Designing a minibinder against a bacterial PTS sugar transporter subunit IIA

Target sequence: MRIHDYLPLTLVNANLTGTQPTSVLTELSQMIADSNEELDATRVLTVLEERERLGSTGIGNGIAIPHSKLPGLRSVILAVGRSAAGIDFDSMDGEPTHIFFVIVAPEDSVGVHLSLLARISALAEDEDVCKAMIRSKSDEDLRNTIIEADERNGD

Starting binder, 74 residues: QKEERKEEARKVIRMVFKFFRKIEEMFEESFKDHNSDDSDDDDEDEYLEELFEQFEQFFVVLHELRKEIRKERQ

Backbone model:
Amino acid sequence: MRIHDYLPLTLVNANLTGTQPTSVLTELSQMIADSNEELDATRVLTVLEERERLGSTGIGNGIAIPHSKLPGLRSVILAVGRSAAGIDFDSMDGEPTHIFFVIVAPEDSVGVHLSLLARISALAEDEDVCKAMIRSKSDEDLRNTIIEADERNGD
Amino acid sequence: QKEERKEEARKVIRMVFKFFRKIEEMFEESFKDHNSDDSDDDDEDEYLEELFEQFEQFFVVLHELRKEIRKERQ
């Protein structure tokens, strides 16, 4: 699998304006709902916030991977947001979070869910890739940075 | 004391990355043949759910460690 199969440009926002965890997750939940007529942004936000309360998904190097199962969803959805200023997202390394990889998945898609999380984690382990994502200047630039790095990691 | 807890958090972070590297290895072959019909064995679905639960447990451990670190900074 490759991230580009799951990440259309309409699900990338390189200019998040929220300054707090909830406002950032609200922007991303609305973007997901806007691209999926069957989804309600409030439902998406609710499941992401419920999962985040169990323990922050800020995995370091400026990256968080907010994720949740969403009942009734037909396929896995990946969305990406960037905050230039960074957000206090209670990350594992105690640093601000700039890049948010959001995944919502059907209850019966655990394999795809795990595979996407694993591909993203590989990106997050590479500090140079993380810096490039944080420096991106547009939705397209951010998406290309992610896809090119994922392709370099191979299968 | 504070340095020991930071080192514990770093160890858990490394465990998260090691876990994901194993997940990548496991799926490199499987995704070339991706088809729900190929993986309709209940034991494989249960195994994947167990792996997802292990993944979630890393975040629970990290959450508790960060709470301890925050207490020590006061």

All structures and outcomes here come from computed predictions of the interface, and no affinity has been measured.

1. Once p.Phe27His and p.Phe59Tyr are in the binder, predicted affinity is far lower than for the parent, meaning the best design so far. The parent's Phe27, in helix 1, lies against target Gly111, Leu114 and Ser115, while its Phe59, in helix 2, covers target Thr57, Ile59 and Ile65. Both mutations bring polar atoms to largely nonpolar contacts, which may be costly, but the mutant cannot be placed reliably and neither can be blamed alone. The parent stays.

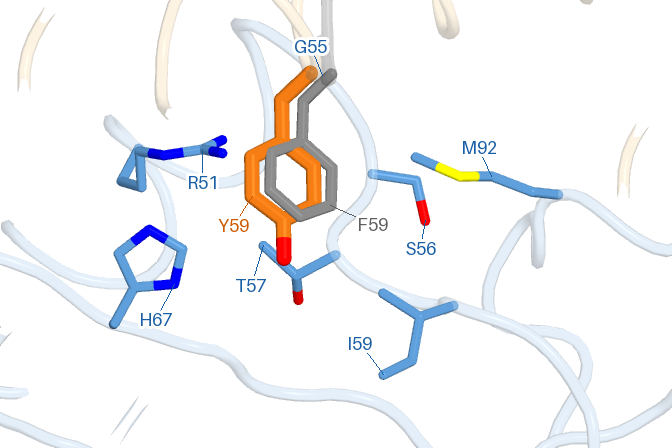
Binder p.Phe59Tyr near target Thr57, Ile59 and His67, with the old side chain gray, the new one orange and target residues blue. Here and below, any dashes link polar atoms that lie close in one sampled model; some don't hold up in repeat predictions, and the text doesn't count them.

2. Swapped into the parent, p.Ile13Gln does not appreciably alter predicted binding. Ile13, in helix 1, only grazes target Met92, whereas the glutamine hydrogen-bonds to target Asn61. Elsewhere, binder Val16 and Phe55 gain contacts and Phe20 loses one. An exposed hydrogen bond often earns little because it replaces bonds to water, which may apply here. The mutation is set aside.

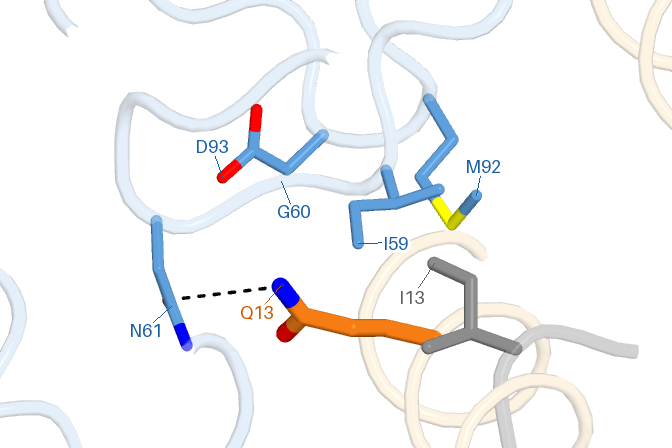
Binder p.Ile13Gln near target Ile59, Asn61 and Met92.

3. Against the target, the p.Phe52Leu mutant is predicted to perform worse than the parent. Phe52, in helix 2, spreads its ring across target Lys69, Val110, His113 and Leu114. The mutant's position is too uncertain for contacts to be read. Since leucine is also hydrophobic, the likely lesson is that this site needs size or a flat face as well. Phe52 remains.

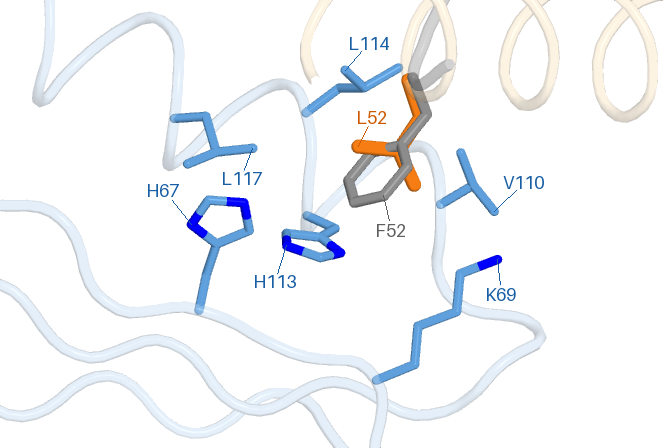
Binder p.Phe52Leu near target Lys69, Val110, His113 and Leu114.

4. p.Val16Met with p.Phe27Leu: a better binder, by prediction. Both sit in helix 1. Val16 has no lasting contact, but the longer, flexible methionine reaches target Ile59. Leu27 keeps only target Ser115 of the phenylalanine's partners, while nearby binder Ile23 takes up target Leu114. The nonpolar surface thus seems to be covered more widely, although the credit cannot be divided. This mutant becomes the parent.

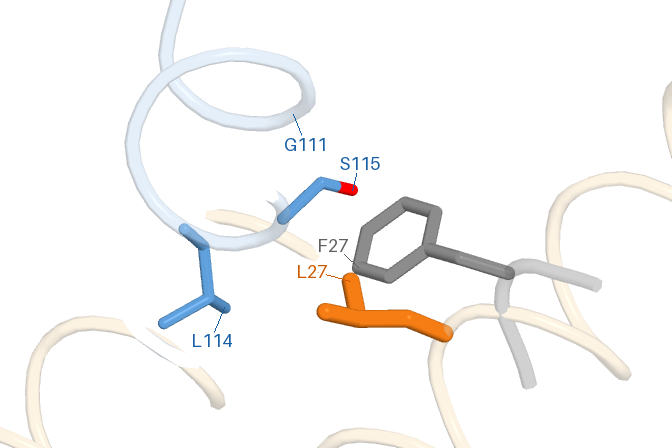
Binder p.Phe27Leu near target Gly111, Leu114 and Ser115.

5. With p.Ile13Gln and p.Glu24Lys in place, predicted binding is stronger than for the parent. Gln13 retains the isoleucine's contact with target Met92 and adds a hydrogen bond to the backbone of target Ile59. Further along helix 1, Glu24 had a salt bridge with target Arg119; the lysine rests against that arginine despite their shared positive charge, so charge pairing does not explain the gain. Gln13 was neutral in mutant 2, but in another parent and with another partner, so either mutation could matter. Both are carried forward.

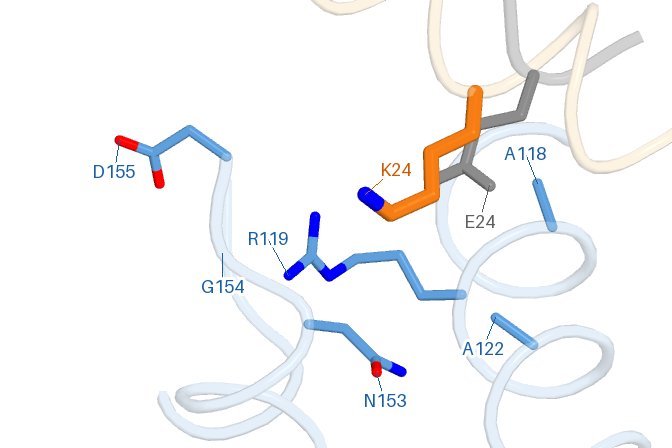
Binder p.Glu24Lys near target Ala118, Arg119 and Asp155.

6. Once p.Glu49Gln is in the sequence, affinity is expected to be about unchanged. Glu49, in helix 2, forms a salt bridge with target Lys69 and touches target Val110. Glutamine has a similar shape without the charge: it still meets Val110, and it hydrogen-bonds to Lys69 and the backbone of target Glu107. The negative charge appears dispensable. The parent is retained.

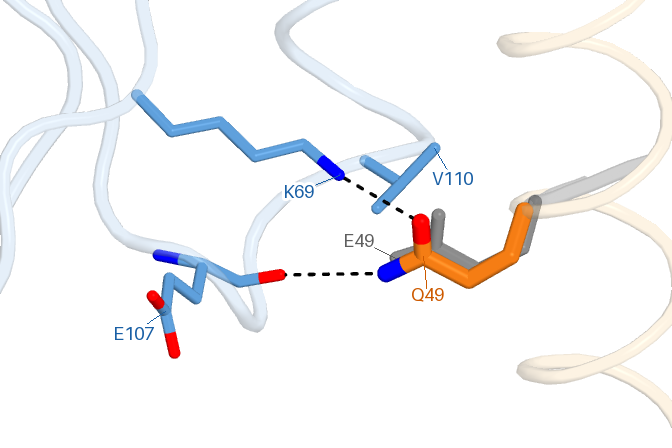
Binder p.Glu49Gln near target Lys69, Glu107 and Val110.

7. Introduced together, p.Phe59Lys and p.Arg70His severely impair predicted binding. The parent's Phe59 is enclosed by target Arg51, Thr57, Ile59, Ile65 and His67, and its Arg70, later in helix 2, pairs with target Asp90. No trustworthy arrangement emerges for the mutant. Lysine would plausibly bury a positive charge near Arg51, while the shorter, mostly neutral histidine is a poor substitute in a salt bridge. Either could be responsible, and both are dropped.

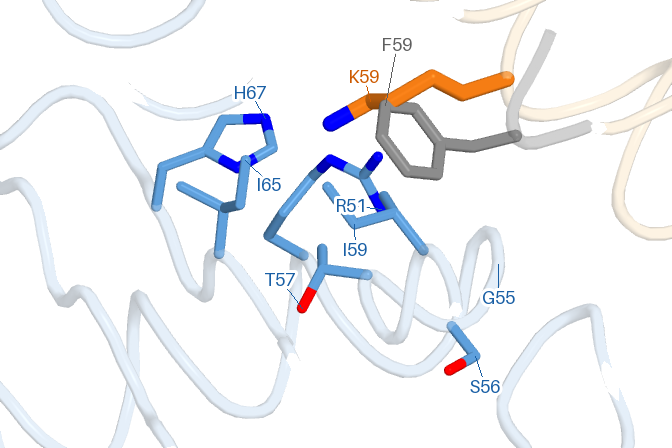
Binder p.Phe59Lys near target Arg51, Thr57, Ile59, Ile65 and His67.

8. The mutant carrying p.Phe17Glu and p.Phe20Asn is predicted to perform far worse than the parent. These helix 1 rings share one target helix, Phe17 covering Ser121, Ala124 and Glu125, and Phe20 covering Leu114, Leu117, Ala118 and Ser121. The new glutamate meets only target Glu125, a like charge, and the asparagine only target Ser121. Binder Met16 also leaves target Ile59. Lost nonpolar burial and repulsion probably outweigh the contacts gained by helix 2. The parent stands.

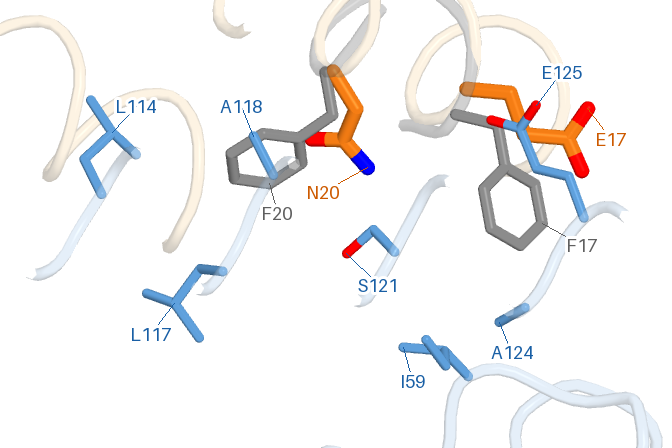
Binder p.Phe17Glu and p.Phe20Asn near target Leu117, Ala118, Ser121, Ala124 and Glu125.

9. p.Phe20Trp with p.Glu56Gln: a worse binder in the model. Although larger than phenylalanine, Trp20 contacts only target Ser121, giving up Leu114, Leu117 and Ala118. In helix 2, Glu56 has a salt bridge with target Arg51 and a hydrogen bond to target His67; glutamine hydrogen-bonds to both but loses the charge pairing. A poorly fitting ring, a missing charge or both may explain the decline. Neither mutation is kept.

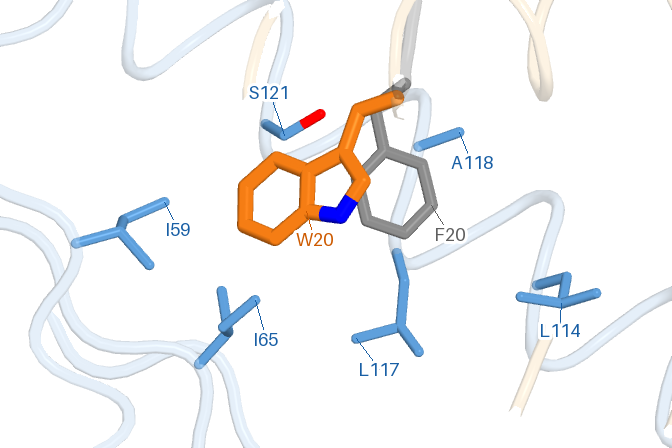
Binder p.Phe20Trp near target Leu114, Leu117, Ala118 and Ser121.

10. With p.Phe31Ala and p.Glu56Phe in place, modelled binding is much weaker than for the parent. Phe31, in helix 1, merely brushes target Ser115, and alanine makes no consistent contact. Phe56 lies against target Thr57, Ile59 and His67 but cannot supply the glutamate's polar bonds to Arg51 and His67. The whole binder shifts: its Lys6 and Arg10 find salt bridges with target Glu95 and Glu127, while its Phe20 and Leu27 lose contacts. The new ring may be displacing it, though the alanine is not tested separately. The parent stays.

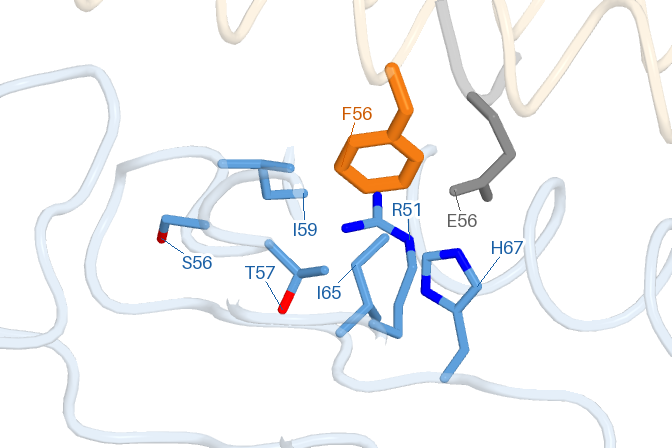
Binder p.Glu56Phe near target Arg51, Thr57, Ile59 and His67.

11. Once p.Phe31His and p.Glu49Val are in the sequence, predicted affinity is about the same. His31 loses the ring's faint contact with target Ser115. Val49 abandons the salt bridge with target Lys69 and hardly reaches target Val110, while binder Phe52 gains target Leu117. Together with mutant 6, this suggests that position 49 contributes little, and position 31 looks peripheral too. The mutations are not adopted.

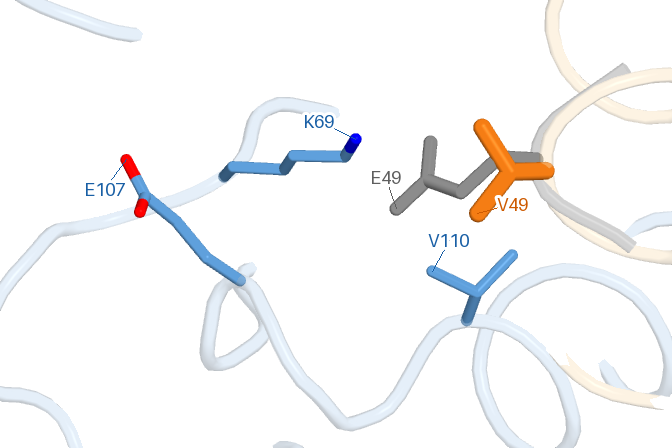
Binder p.Glu49Val near target Lys69, Glu107 and Val110.

12. Swapped into the parent, p.Phe17Tyr and p.Arg66Leu sharply reduce predicted binding. Tyr17 still meets target Ala124 and Glu125, leaves Ser121, and hydrogen-bonds to the backbone of target Ile59 and Ala124. Arg66, in helix 2, grips a target loop through a salt bridge with Asp90 and a hydrogen bond to the Ser91 backbone; leucine preserves only the contact with Met92. Binder Phe20 also loses target Leu117 and Ala118. Releasing the loop is a plausible cause, but the tyrosine may share the blame. Both are discarded.

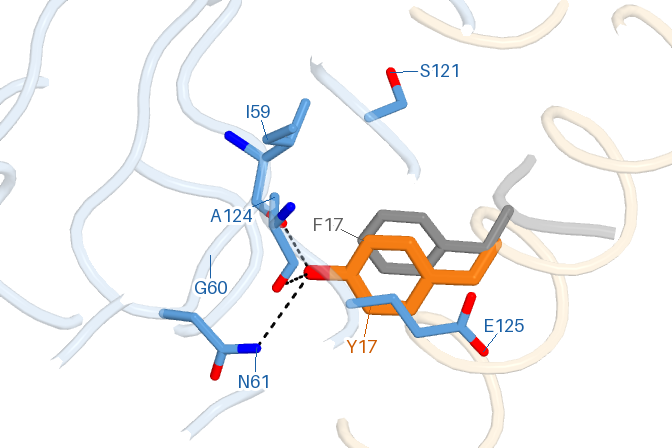
Binder p.Phe17Tyr near target Ile59, Ser121, Ala124 and Glu125.

13. Against the target, the p.Phe52Thr mutant is expected to perform worse than the parent. The small, polar threonine only skims target Val110 and Leu114 and no longer reaches Lys69 or His113. Binder Glu49 loses its salt bridge with target Lys69 as well. Leucine and threonine differ in polarity yet each scores below the ring, which points to lost surface coverage as their shared problem. Phe52 is kept.

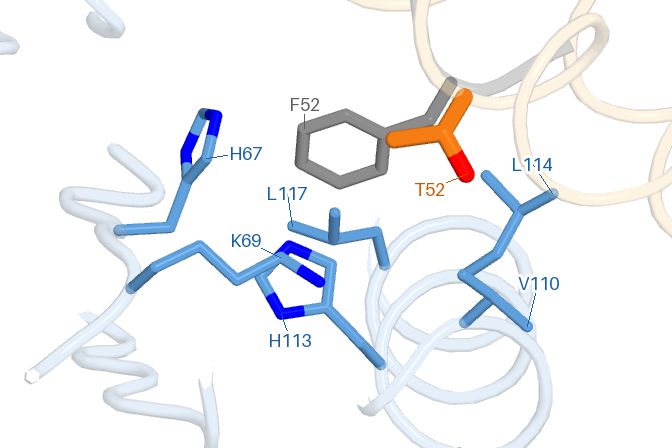
Binder p.Phe52Thr near target Lys69, Val110, His113 and Leu114.

14. p.Leu48Gln: a better binder, as computed. Leu48, in helix 2, rests against target Val110, whereas glutamine makes only light contact with Val110, Gly111 and Leu114. The surroundings adjust: binder Val12 gains target Met92, Lys24 gains Ala118 and Phe55 gains Leu114, while binder Phe20 loses target Leu117 and Ala118, and binder Glu28 loses target Asp155. A polar residue at this edge may let the helices settle more favorably, but the contacts offer no clear explanation. This mutant becomes the parent.

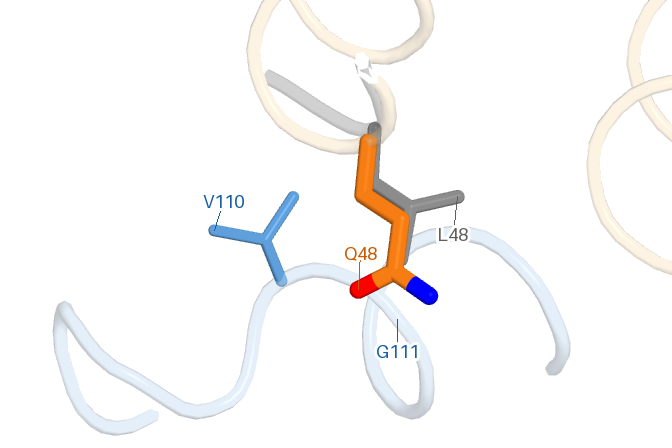
Binder p.Leu48Gln near target Val110 and Gly111.

15. With p.Ala9Phe and p.Val60Ile in place, predicted binding is weaker than for the parent. Ala9, in helix 1, just reaches target Met92 and Asp93, and the phenylalanine presses against Asp93, a charged partner ill suited to a nonpolar ring. In helix 2, Ile60 touches target Leu54 as faintly as valine does. Binder His63 loses target Leu54, while binder Phe59 and Arg66 gain contacts. The added bulk seems to find no useful pocket, though the cause is uncertain. The parent is unchanged.

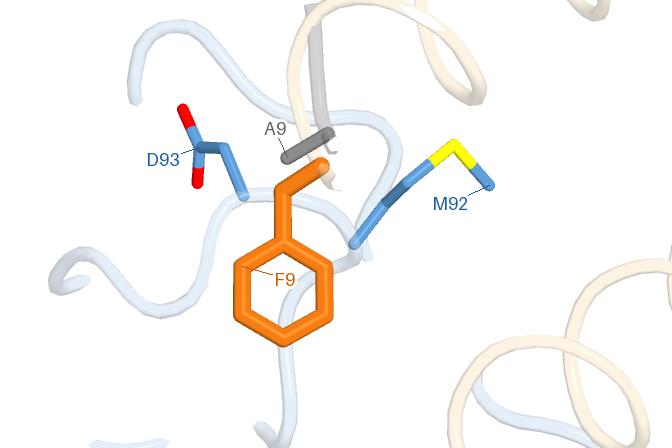
Binder p.Ala9Phe near target Met92 and Asp93.

16. Once p.Arg21Lys and p.Lys24Asp are in the sequence, predicted affinity is far lower. Arg21, in helix 1, forms a salt bridge with target Glu125, which the shorter lysine fails to maintain. Asp24 gives up the contact with target Ala118 but turns a like-charge encounter with target Arg119 into a salt bridge. Contacts also shift elsewhere, including losses at binder Val12, Glu56 and Arg66. Either mutation may be at fault, but as in mutant 5, the design with an acid at position 24 fares worse despite pairing with Arg119. The parent is retained.

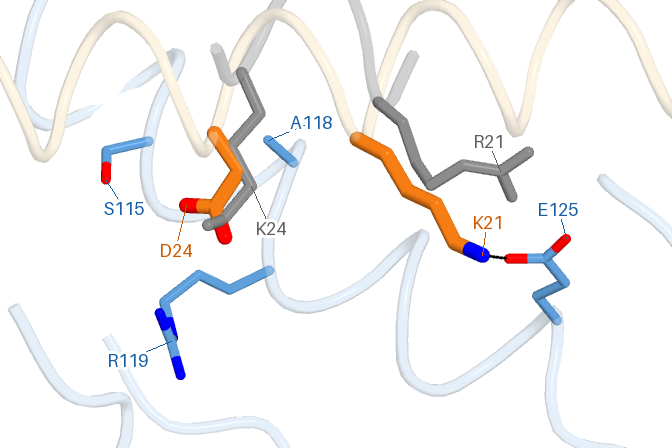
Binder p.Arg21Lys and p.Lys24Asp near target Ala118, Arg119 and Glu125.

The best design overall is mutant 14, which carries p.Ile13Gln, p.Val16Met, p.Glu24Lys, p.Phe27Leu and p.Leu48Gln. It is predicted to bind far better than the starting design, with a confidently modelled interface.

Final binder: QKEERKEEARKVQRMMFKFFRKIKEMLEESFKDHNSDDSDDDDEDEYQEELFEQFEQFFVVLHELRKEIRKERQ

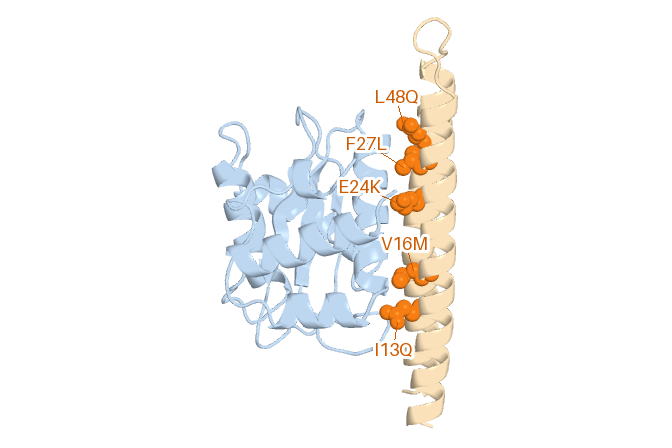
The whole final complex, with the target pale blue, the binder pale orange and side chains that differ from the start as orange spheres.

For this target, the predictions favor an aromatic core bordered by well-placed charges. The clearest case is binder Phe52, over target Lys69, Val110, His113 and Leu114, where both smaller replacements do worse. Binder Phe17 and Phe20 along the target helix bearing Ser121, and Phe59 against target Thr57 and Ile59, also appear worth keeping, although they were changed only alongside other mutations. Binder Phe55, never varied, covers target Ile65, Leu114 and Leu117.

With the same caution about paired mutations, the predictions favor binder Arg21 facing target Glu125, Glu56 facing Arg51 and His67, and Arg66 and Arg70 facing Asp90. They also favor binder Gln13 and Met16 beside target Ile59 and Met92, Lys24 and Leu27 along the target helix, and, on its own evidence, a polar Gln48 at the edge. Binder positions 31 and 49 look tolerant. They disfavor shrinking the core rings or making them polar, adding bulk where there is no pocket, and trusting a new salt bridge or hydrogen bond without checking what the rest of the interface loses.